The target is the transcriptional regulatory protein RcsB from Escherichia coli.

Target sequence: MNNMNVIIADDHPIVLFGIRKSLEQIEWVNVVGEFEDSTALINNLPKLDAHVLITDLSMPGDKYGDGITLIKYIKRHFPSLSIIVLTMNNNPAILSAVLDLDIEGIVLKQGAPTDLPKALAALQKGKKFTPESVSRLLEKISAGGYGDKRLSPKESEVLRLFAEGFLVTEIAKKLNRSIKTISSQKKSAMMKLGVENDIALLNYLSSVTLSPADKD

Starting binder sequence: SKKKKLKVKVLEVVELLYDDEGNYFAVLKVKVTDDDGNVIKDDSYAFFGFFKPNDDDTINVVVIVNYEDELEVIEVTIPVDGKIPKTEYELEV

Predicted complex (target, then binder):
Amino acid sequence: MNNMNVIIADDHPIVLFGIRKSLEQIEWVNVVGEFEDSTALINNLPKLDAHVLITDLSMPGDKYGDGITLIKYIKRHFPSLSIIVLTMNNNPAILSAVLDLDIEGIVLKQGAPTDLPKALAALQKGKKFTPESVSRLLEKISAGGYGDKRLSPKESEVLRLFAEGFLVTEIAKKLNRSIKTISSQKKSAMMKLGVENDIALLNYLSSVTLSPADKD
Amino acid sequence: SKKKKLKVKVLEVVELLYDDEGNYFAVLKVKVTDDDGNVIKDDSYAFFGFFKPNDDDTINVVVIVNYEDELEVIEVTIPVDGKIPKTEYELEV
Repeated sequence: MNNMNVIIADDHPIVLFGIRKSLEQIEWVNVVGEFEDSTALINNLPKLDAHVLITDLSMPGDKYGDGITLIKYIKRHFPSLSIIVLTMNNNPAILSAVLDLDIEGIVLKQGAPTDLPKALAALQKGKKFTPESVSRLLEKISAGGYGDKRLSPKESEVLRLFAEGFLVTEIAKKLNRSIKTISSQKKSAMMKLGVENDIALLNYLSSVTLSPADKD
Repeated sequence: SKKKKLKVKVLEVVELLYDDEGNYFAVLKVKVTDDDGNVIKDDSYAFFGFFKPNDDDTINVVVIVNYEDELEVIEVTIPVDGKIPKTEYELEV
């Protein structure tokens, strides 16, 4: 087996330490760098002979940011670097957006002890890695069950007001619609987004609608 | 049987830490044997997880073994107080 040089990026020192210790059990893996912010990561990438980056989506970095923007930057400037995303977020829309970046693997942090070694083994064989739980969730979206189905203008309007903290009764008054109509439009939107309750809906809306400037 | 089994015994909980964000780090000393009694691994292992403790105050910890050129992943359960579990664990490979 060829040795694999791995870089780890996460702003939690115990996560960096735990991942490094776990990967040291794998004879063909070498951890060649550990970084707590994206600026340090990007500045050191040209100095390292790295094959794989294991990165969190969320970390500090004033120059290069984090999340999808950072991954796009890395894909553009370091195209031979394989990327495995390690994330706490199991929201299907966020997971789908990350997978659309054509990365080599995704691992949920909740499953990382089991799935991260499997992801590296898959990469060694030239394969991508997605946990079965993520795959099943994304299959539901593709089959038309939940997920990124296009919201109607009326449904989007209801969700925007709900995210601003208005009650269904207040939204009905603001939009001059019946409470029954607003409840139905909210329920239809929730089914399209693949969320089952108001807490999950608010979490989704916080992660997506608070970034309208990201169109650019 | 055509299936092989690995047995895992926890010999020592060397280190067990967690932070206030729910990240875990554990180092176990384990003994891993195959069906024929051959010792596959008799070393410390480092693990991390993002799991909250189970309702019975245990955590699930993973042992990684390179067995016959494949990575095998064996899940063991330890109490959050770091006491050594008496249970042997089995994995069919």

All structures and mutation effects described here are computed predictions, not measurements.

## Trial 1: Position 71

What does Leu71→Tyr, in the binder's fifth strand, do to the starting design?

Prediction: The variant ranks lower, and the starting design remains the incumbent, the best so far. Neither binder can be placed reliably on RcsB, so contacts cannot explain the difference.

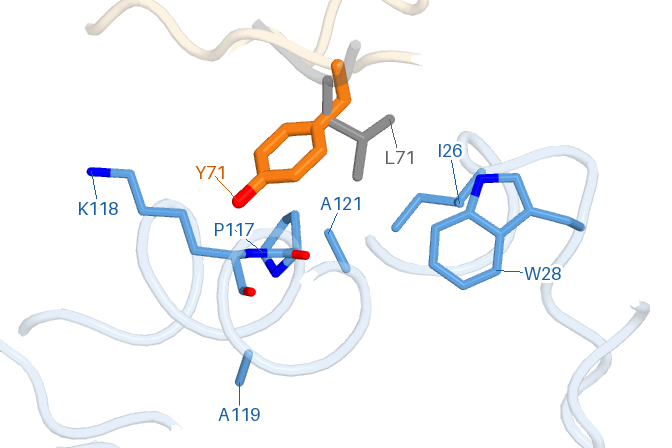
Leu71→Tyr, with the old side chain in gray, the new one in orange, and target residues including Ile26, Trp28 and Pro117 in blue. Only one of the repeated predictions is pictured each time, with dashes for its possible hydrogen bonds; only those that persist from model to model count as bonds in the text.

## Trial 2: Position 50

How does the binder respond to Phe50→Asn, which makes a loop residue smaller and polar?

Prediction: Its rank is about the same, and Phe50 stays. The binding mode is still uncertain, so this says little about what the loop needs once it sits against the target.

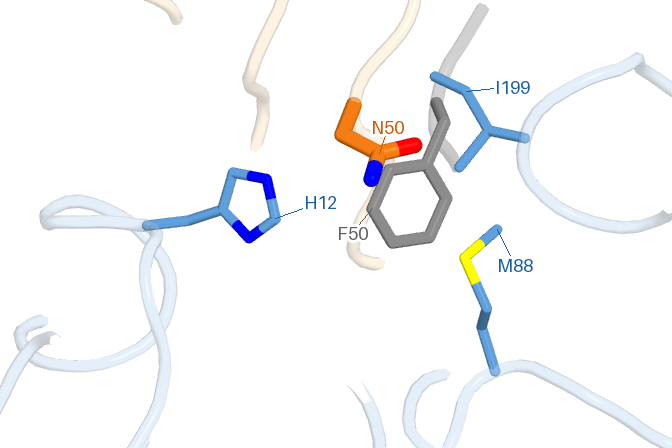
Phe50→Asn near target His12, Met88 and Ile199, with the old binder superimposed on the new pose.

## Trial 3: Position 25

What follows from Phe25→Ala in the binder's second strand?

Prediction: The mutation is expected to enhance affinity, and this variant becomes the incumbent. The binder now takes a defined position, with Ala25 against target Phe17. A likely reading is that a methyl group leaves room for the target's ring, whereas a second ring gets in its way.

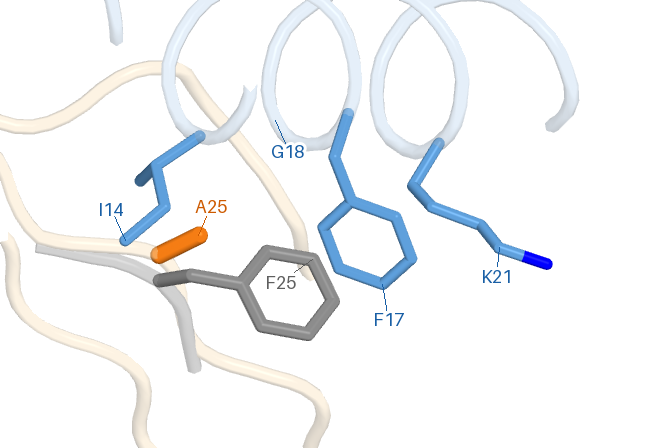
Phe25→Ala beside target Ile14, Phe17, Gly18 and Lys21.

## Trial 4: Position 51

How does Phe51→Lys, which adds a positive charge to a binder loop, compare with the incumbent?

Prediction: It probably ranks lower and is not kept. Phe51 rests against target Met88 and Gln110, while lysine finds no lasting partner. The binder shifts, picking up contacts with target Ile14, Phe17 and Ser22, but its Val62, Ile64 and Leu71 part from target Pro113, Pro117 and Ile26. That lost nonpolar packing may outweigh the gains.

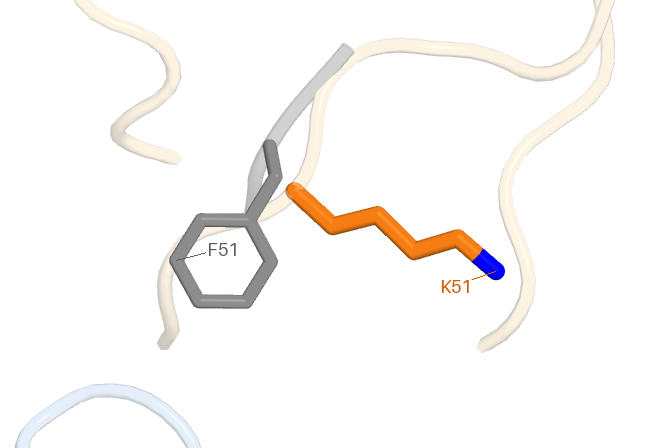
Phe51→Lys, with the old binder overlaid on the new pose and no target residue near enough to show.

## Trial 5: Position 45

Does Tyr45→His, in the binder's third strand, make a difference?

Prediction: Predicted binding is essentially unchanged, so Tyr45 stays. Tyrosine only grazes target Gln25, and histidine sits more closely against it. Binder Lys41 also gains a hydrogen bond to that glutamine, and binder Asn23 meets target His12 and Ile14, all without evident benefit.

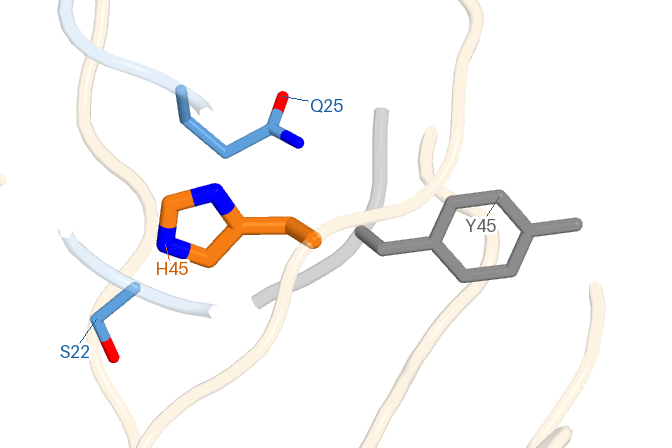
Tyr45→His next to target Ser22 and Gln25.

## Trial 6: Positions 47 and 73

What happens when Phe47→Leu in the binder's third strand is paired with Val73→Tyr in its fifth?

Prediction: The pair is predicted to be damaging, and neither mutation is kept. In the incumbent, the backbone of Phe47 hydrogen-bonds to target Ser22, and Val73 lightly touches target Thr114 and Pro117. The variant no longer has a reliable placement. Tyrosine may be too bulky here, but the two effects cannot be separated.

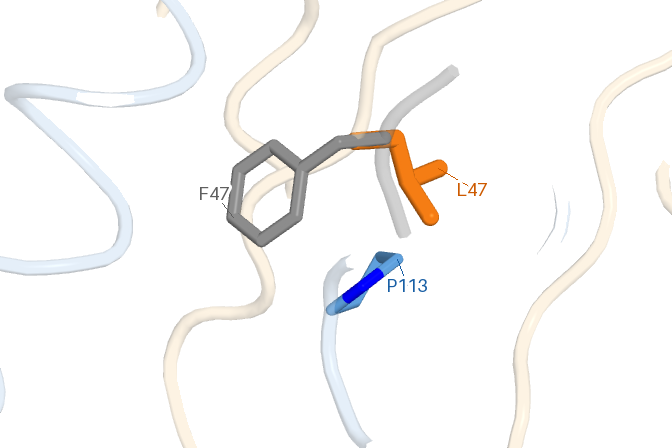
Phe47→Leu near target Pro113, with the old binder superimposed on the new pose.

## Trial 7: Positions 47 and 73

How do the same binder positions fare with Phe47→Gly and Val73→Ile?

Prediction: Predicted binding is far stronger, and both mutations enter the incumbent. Ile73, one carbon larger than valine, fits against target Thr114, Pro117 and Lys118. Gly47 gives up the hydrogen bond to target Ser22 and just brushes target Gly18, while the backbones of binder Val62 and Ile64 gain hydrogen bonds to target Gln25.

Removing the ring may let the strands settle closer, and isoleucine may fill space that valine leaves open. Neither mutation is tested alone, so the credit belongs to the pair.

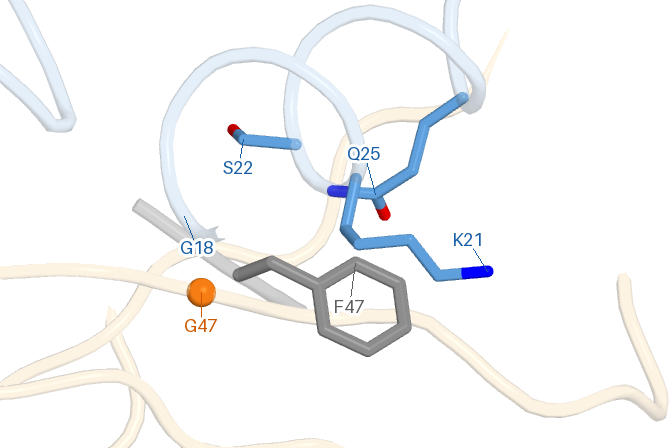
Phe47→Gly with target Gly18, Lys21, Ser22 and Gln25.

## Trial 8: Position 48

What is the effect of Phe48→Leu in the binder's third strand?

Prediction: The mutation is predicted to be tolerated, with no clear gain, and the incumbent stands. Phe48 lies against target Gly18, Ile19, Ala112 and Pro113, whereas leucine meets Phe17, Gly18 and Lys21. Binder Phe50 gains contact with target Gly18 and Ile19, and binder Phe51 with target Gln110. One nonpolar arrangement seems to replace another of similar worth.

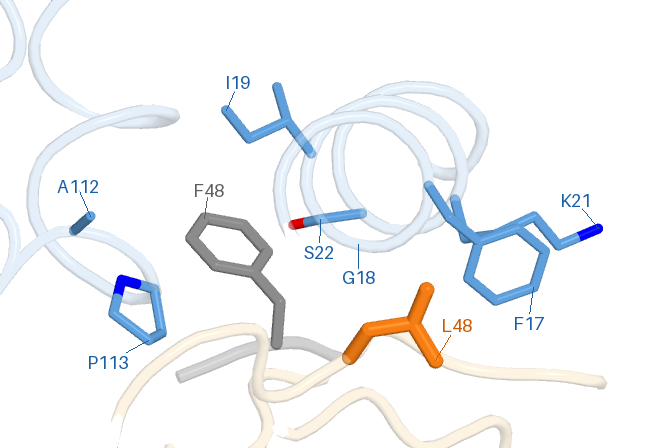
Phe48→Leu among target Phe17, Gly18, Ile19, Lys21, Ala112 and Pro113.

## Trial 9: Position 25

How does Ala25→Met, a long and flexible side chain in the binder's second strand, perform?

Prediction: It ranks far lower, and Ala25 is retained. Methionine reaches target Ile14 and Gly18 as well as Phe17. Although some contacts form elsewhere, binder Leu17 and Val27 lose target Phe17, and binder Val62 loses its hydrogen bond to target Gln25. The longer side chain appears to make its own contacts at its neighbours' expense.

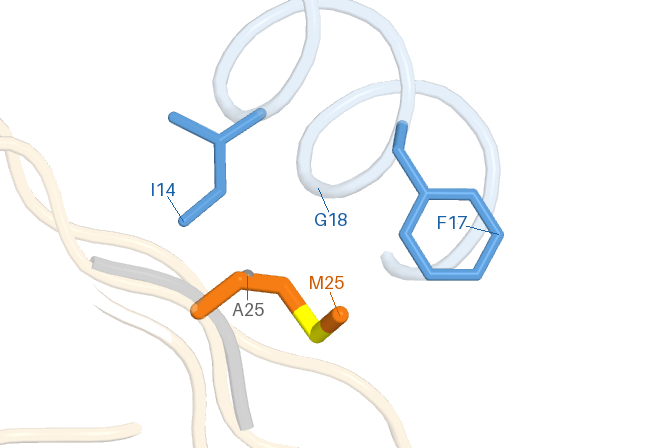
Ala25→Met facing target Ile14, Phe17 and Gly18.

## Trial 10: Position 25

And what of Ala25→Leu, a branched side chain at the same binder site?

Prediction: Leucine is expected to reduce affinity, so alanine stays. It touches the same target residues as methionine, while binder Leu17, Asn23 and Val27 lose target Ile14, Val15 and Phe17, respectively. Phenylalanine, methionine and leucine all trail alanine, which suggests that space here is tight.

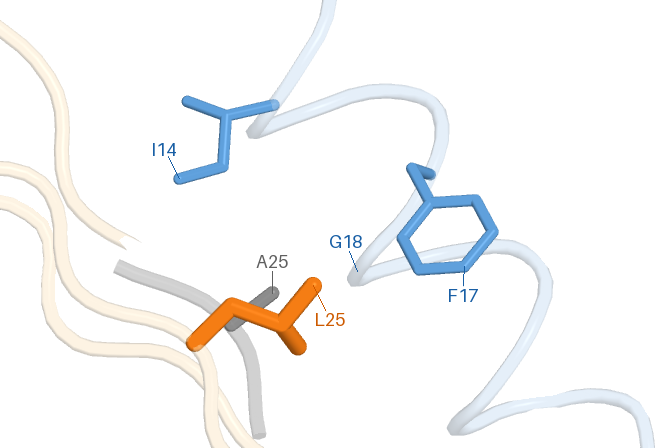
Ala25→Leu facing target Ile14, Phe17 and Gly18.

## Trial 11: Positions 17 and 63

Where does a binder with Leu17→Met in its first strand and Val63→Tyr in its fourth rank?

Prediction: It ranks lower, and both mutations are dropped. Methionine covers target Ile14 and Phe17 as leucine does, and tyrosine, like valine, only skims target Gln25. Binder Asp19 loses target Ile14, while binder Ala46 and Glu75 gain contacts with target Gln25 and Thr114. These changes do not clearly explain the result or single out either mutation.

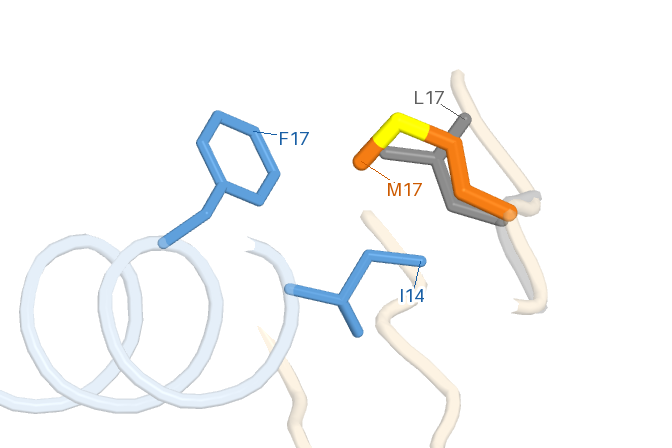
Leu17→Met alongside target Ile14 and Phe17.

## Trial 12: Position 50

What comes of enlarging an aromatic ring in the binder's loop with Phe50→Trp?

Prediction: Expected affinity hardly changes, and Phe50 remains. Phenylalanine makes only glancing contact with target Lys109 and Gln110. Tryptophan nestles against target Leu86, Val107, Lys109, Pro113 and Leu116, and hydrogen-bonds to the backbone of Lys109 and Gly111. There seems to be room for a large ring, but more contacts do not guarantee a higher rank.

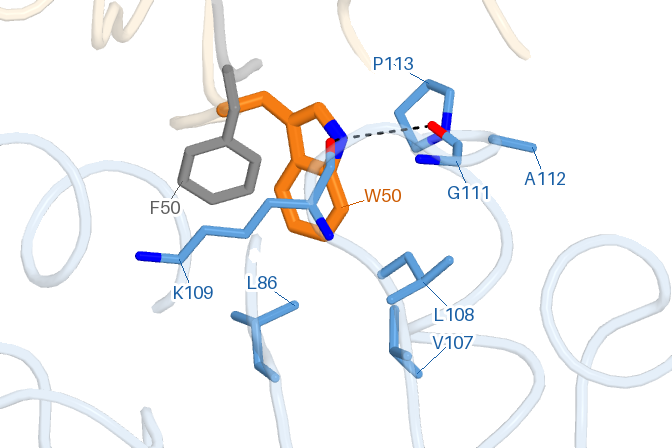
Phe50→Trp with target Leu86, Val107, Lys109, Gly111 and Pro113.

## Trial 13: Position 21

How does the charge reversal Glu21→Arg, in a binder loop, affect the design?

Prediction: Predicted binding is slightly weaker, so Glu21 is kept. Both residues hydrogen-bond to target His12, but only glutamate also packs against it. Binder Leu17 and Ile64 lose target Ile14 and Ile26, while binder Phe48 gains contact with target Val15 and a backbone hydrogen bond with target Gly18. Partial compensation could explain the small cost.

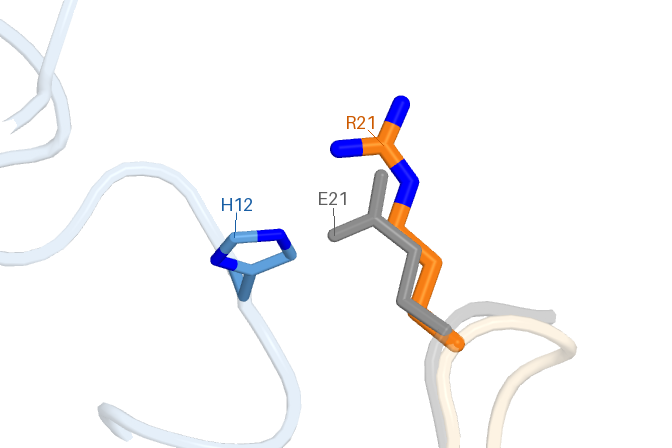
Glu21→Arg beside target His12.

## Trial 14: Position 64

What does Ile64→His do in the binder's fourth strand?

Prediction: The mutation is predicted to be severely damaging and is set aside. Histidine keeps isoleucine's target neighbours, Gln25, Ile26 and Pro117, but the backbone hydrogen bond to Gln25 disappears. Despite some gains elsewhere, binder Val27, Leu71 and Ile73 lose target Phe17, Ile26 and Thr114. A flat, polar ring plausibly suits this largely nonpolar patch less well than a branched hydrocarbon.

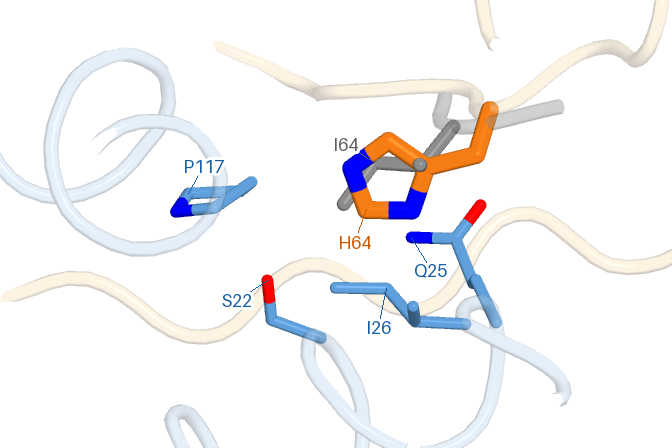
Ile64→His among target Ser22, Gln25, Ile26 and Pro117.

## Trial 15: Position 50

How does the binder's loop take a negative charge, through Phe50→Glu?

Prediction: Predicted binding is much weaker, and the incumbent is unchanged. Glutamate lies against target Met88, in place of the ring's light contact with Lys109 and Gln110. Binder Ala25 moves from target Phe17 to Ile14, and binder Val62 and Ile64 lose their hydrogen bonds to target Gln25.

A charge may be costly beside this nonpolar surface. The uncharged tryptophan and asparagine make little difference, though asparagine is tested only in a binder with no settled position.

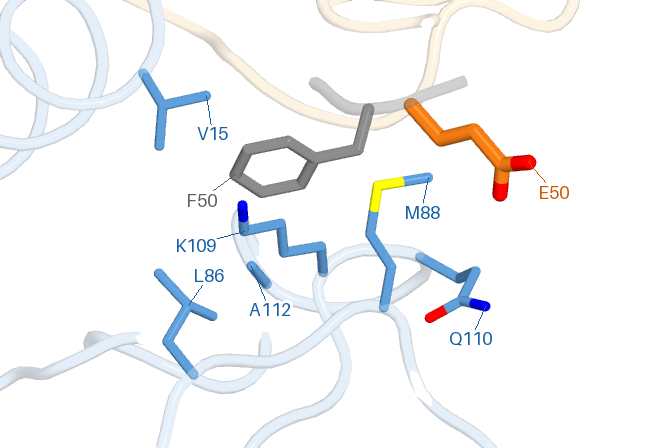
Phe50→Glu near target Val15, Leu86, Met88, Lys109 and Gln110.

## Trial 16: Position 15

What results from Glu15→Ile, which removes a charge from the binder's first strand?

Prediction: A large drop in affinity is expected, so Glu15 stays. Glutamate only just reaches target Phe17, and isoleucine holds no consistent contact. The binder moves: its Leu16 and Tyr18 meet target Ile14 and His12, while its Leu17 leaves target Ile14 and Phe17 and its Asp19 leaves Ile14. Glu15 may help set the strand's orientation despite touching so little.

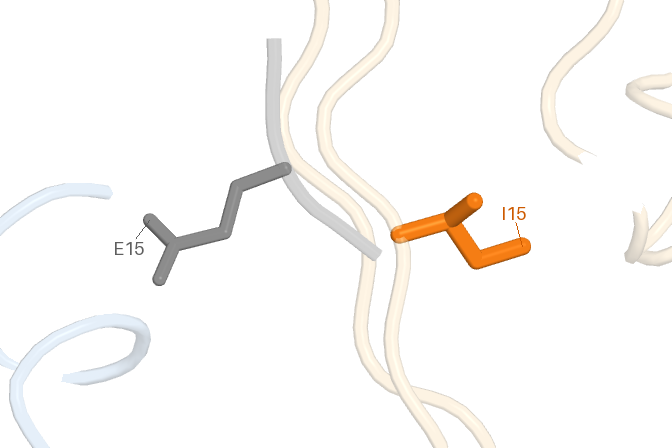
Glu15→Ile, with the old binder overlaid on the new pose and no target residue within drawing range.

## Trial 17: Position 48

How does Phe48→Ser, a small polar residue in the binder's third strand, compare?

Prediction: The mutation is predicted to be advantageous and joins the incumbent. Serine gives up the ring's packing against target Gly18, Ile19, Ala112 and Pro113, keeping only a light touch on Gly18 and Pro113. Binder Phe50 now reaches target Ile19 and Leu86, and binder Phe51 meets target Gln110.

The vacated space may let Phe50 seat better. Leucine at position 48 brings some of the same loop contacts without benefit, but not the one with target Leu86, so the residue may need to be small.

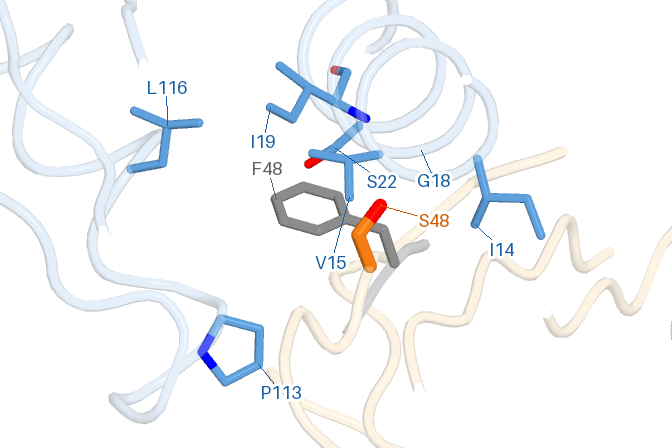
Phe48→Ser with target Val15, Gly18, Ile19, Ser22 and Pro113.

## Trial 18: Position 18

Does Tyr18→Met, in the binder's first strand, alter the ranking?

Prediction: The variant ranks about level with the incumbent and is not adopted. Either side chain only grazes target Ile14. Binder Gly47 gains a backbone hydrogen bond with target Ser22, and binder Phe51 trades target Met88 and Gln110 for Pro113, suggesting that this ring's exact partners can vary.

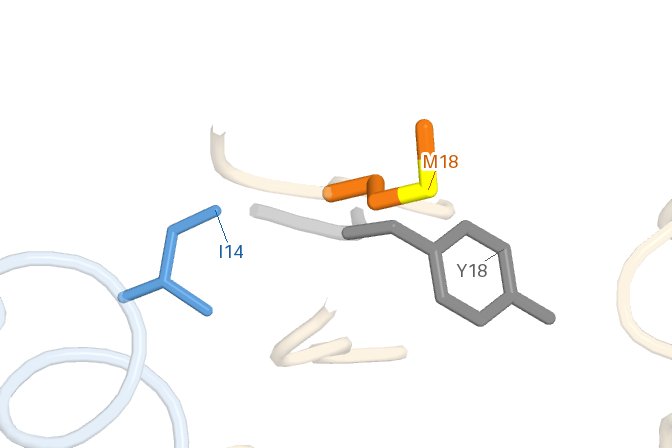
Tyr18→Met next to target Ile14.

## Trial 19: Positions 45 and 64

What is the joint effect of Tyr45→Trp in the binder's third strand and Ile64→His in its fourth?

Prediction: Together they are expected to reduce affinity, and neither is carried forward. Tryptophan spreads over target Lys21, Glu24 and Gln25, and histidine preserves isoleucine's contacts, this time including the backbone hydrogen bond. Binder Ser48 gains hydrogen bonds to target Ser22 and Gln25, but binder Leu17, Lys41 and Phe50 lose target Ile14, Gln25 and Leu86. His64 is the likelier cause, given trial 14, although Trp45 is never tested alone.

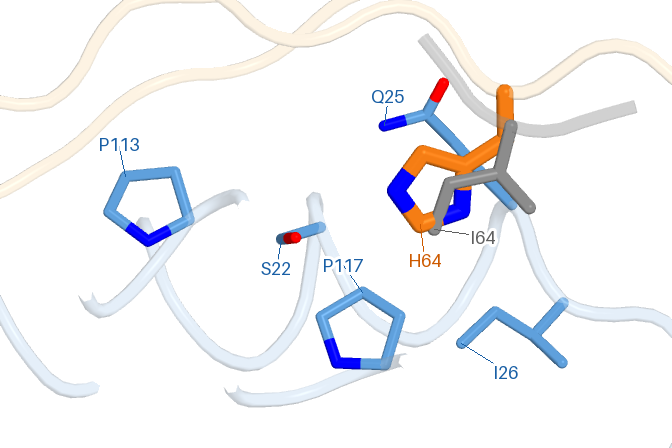
Ile64→His in the double mutant, with target Ser22, Gln25, Ile26, Pro113 and Pro117.

## The best design

The variant from trial 17 is the best overall. It carries Phe25→Ala, Phe47→Gly, Phe48→Ser and Val73→Ile, ranks far higher than the start and has a confidently predicted interface.

Final binder sequence: SKKKKLKVKVLEVVELLYDDEGNYAAVLKVKVTDDDGNVIKDDSYAGSGFFKPNDDDTINVVVIVNYEDELEIIEVTIPVDGKIPKTEYELEV

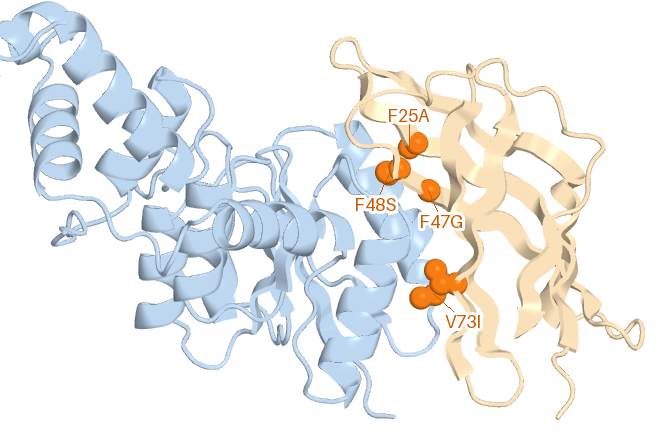
The final complex, with RcsB in pale blue, the binder in pale orange and side chains that differ from the start as orange spheres.

## What RcsB wants from a binder

Around target Ile14, Val15 and Phe17, the predictions favor close packing by binder Leu17, Asp19, Asn23 and Val27, with a small alanine at position 25. On the patch around target Ile26, Pro113, Thr114 and Pro117, they favor branched nonpolar side chains: binder Val62, Ile64, Leu71 and Ile73.

In the binder's loop, they favor aromatic rings, with Phe50 against target Val15, Ile19, Leu86 and Lys109 and, less certainly, Phe51 against target Met88 and Gln110. Small residues precede them: Ser48, and Gly47 as tested together with Ile73. Hydrogen bonds complete the interface, from binder Glu21 to target His12, and from binder Lys41 and the backbones of Val62 and Ile64 to target Gln25.

The predictions disfavor bulk at binder position 25, histidine at 64, glutamate at 50, isoleucine at 15 and probably lysine at 51. Overall, they favor side chains that let their neighbours sit well over those that merely add contacts of their own.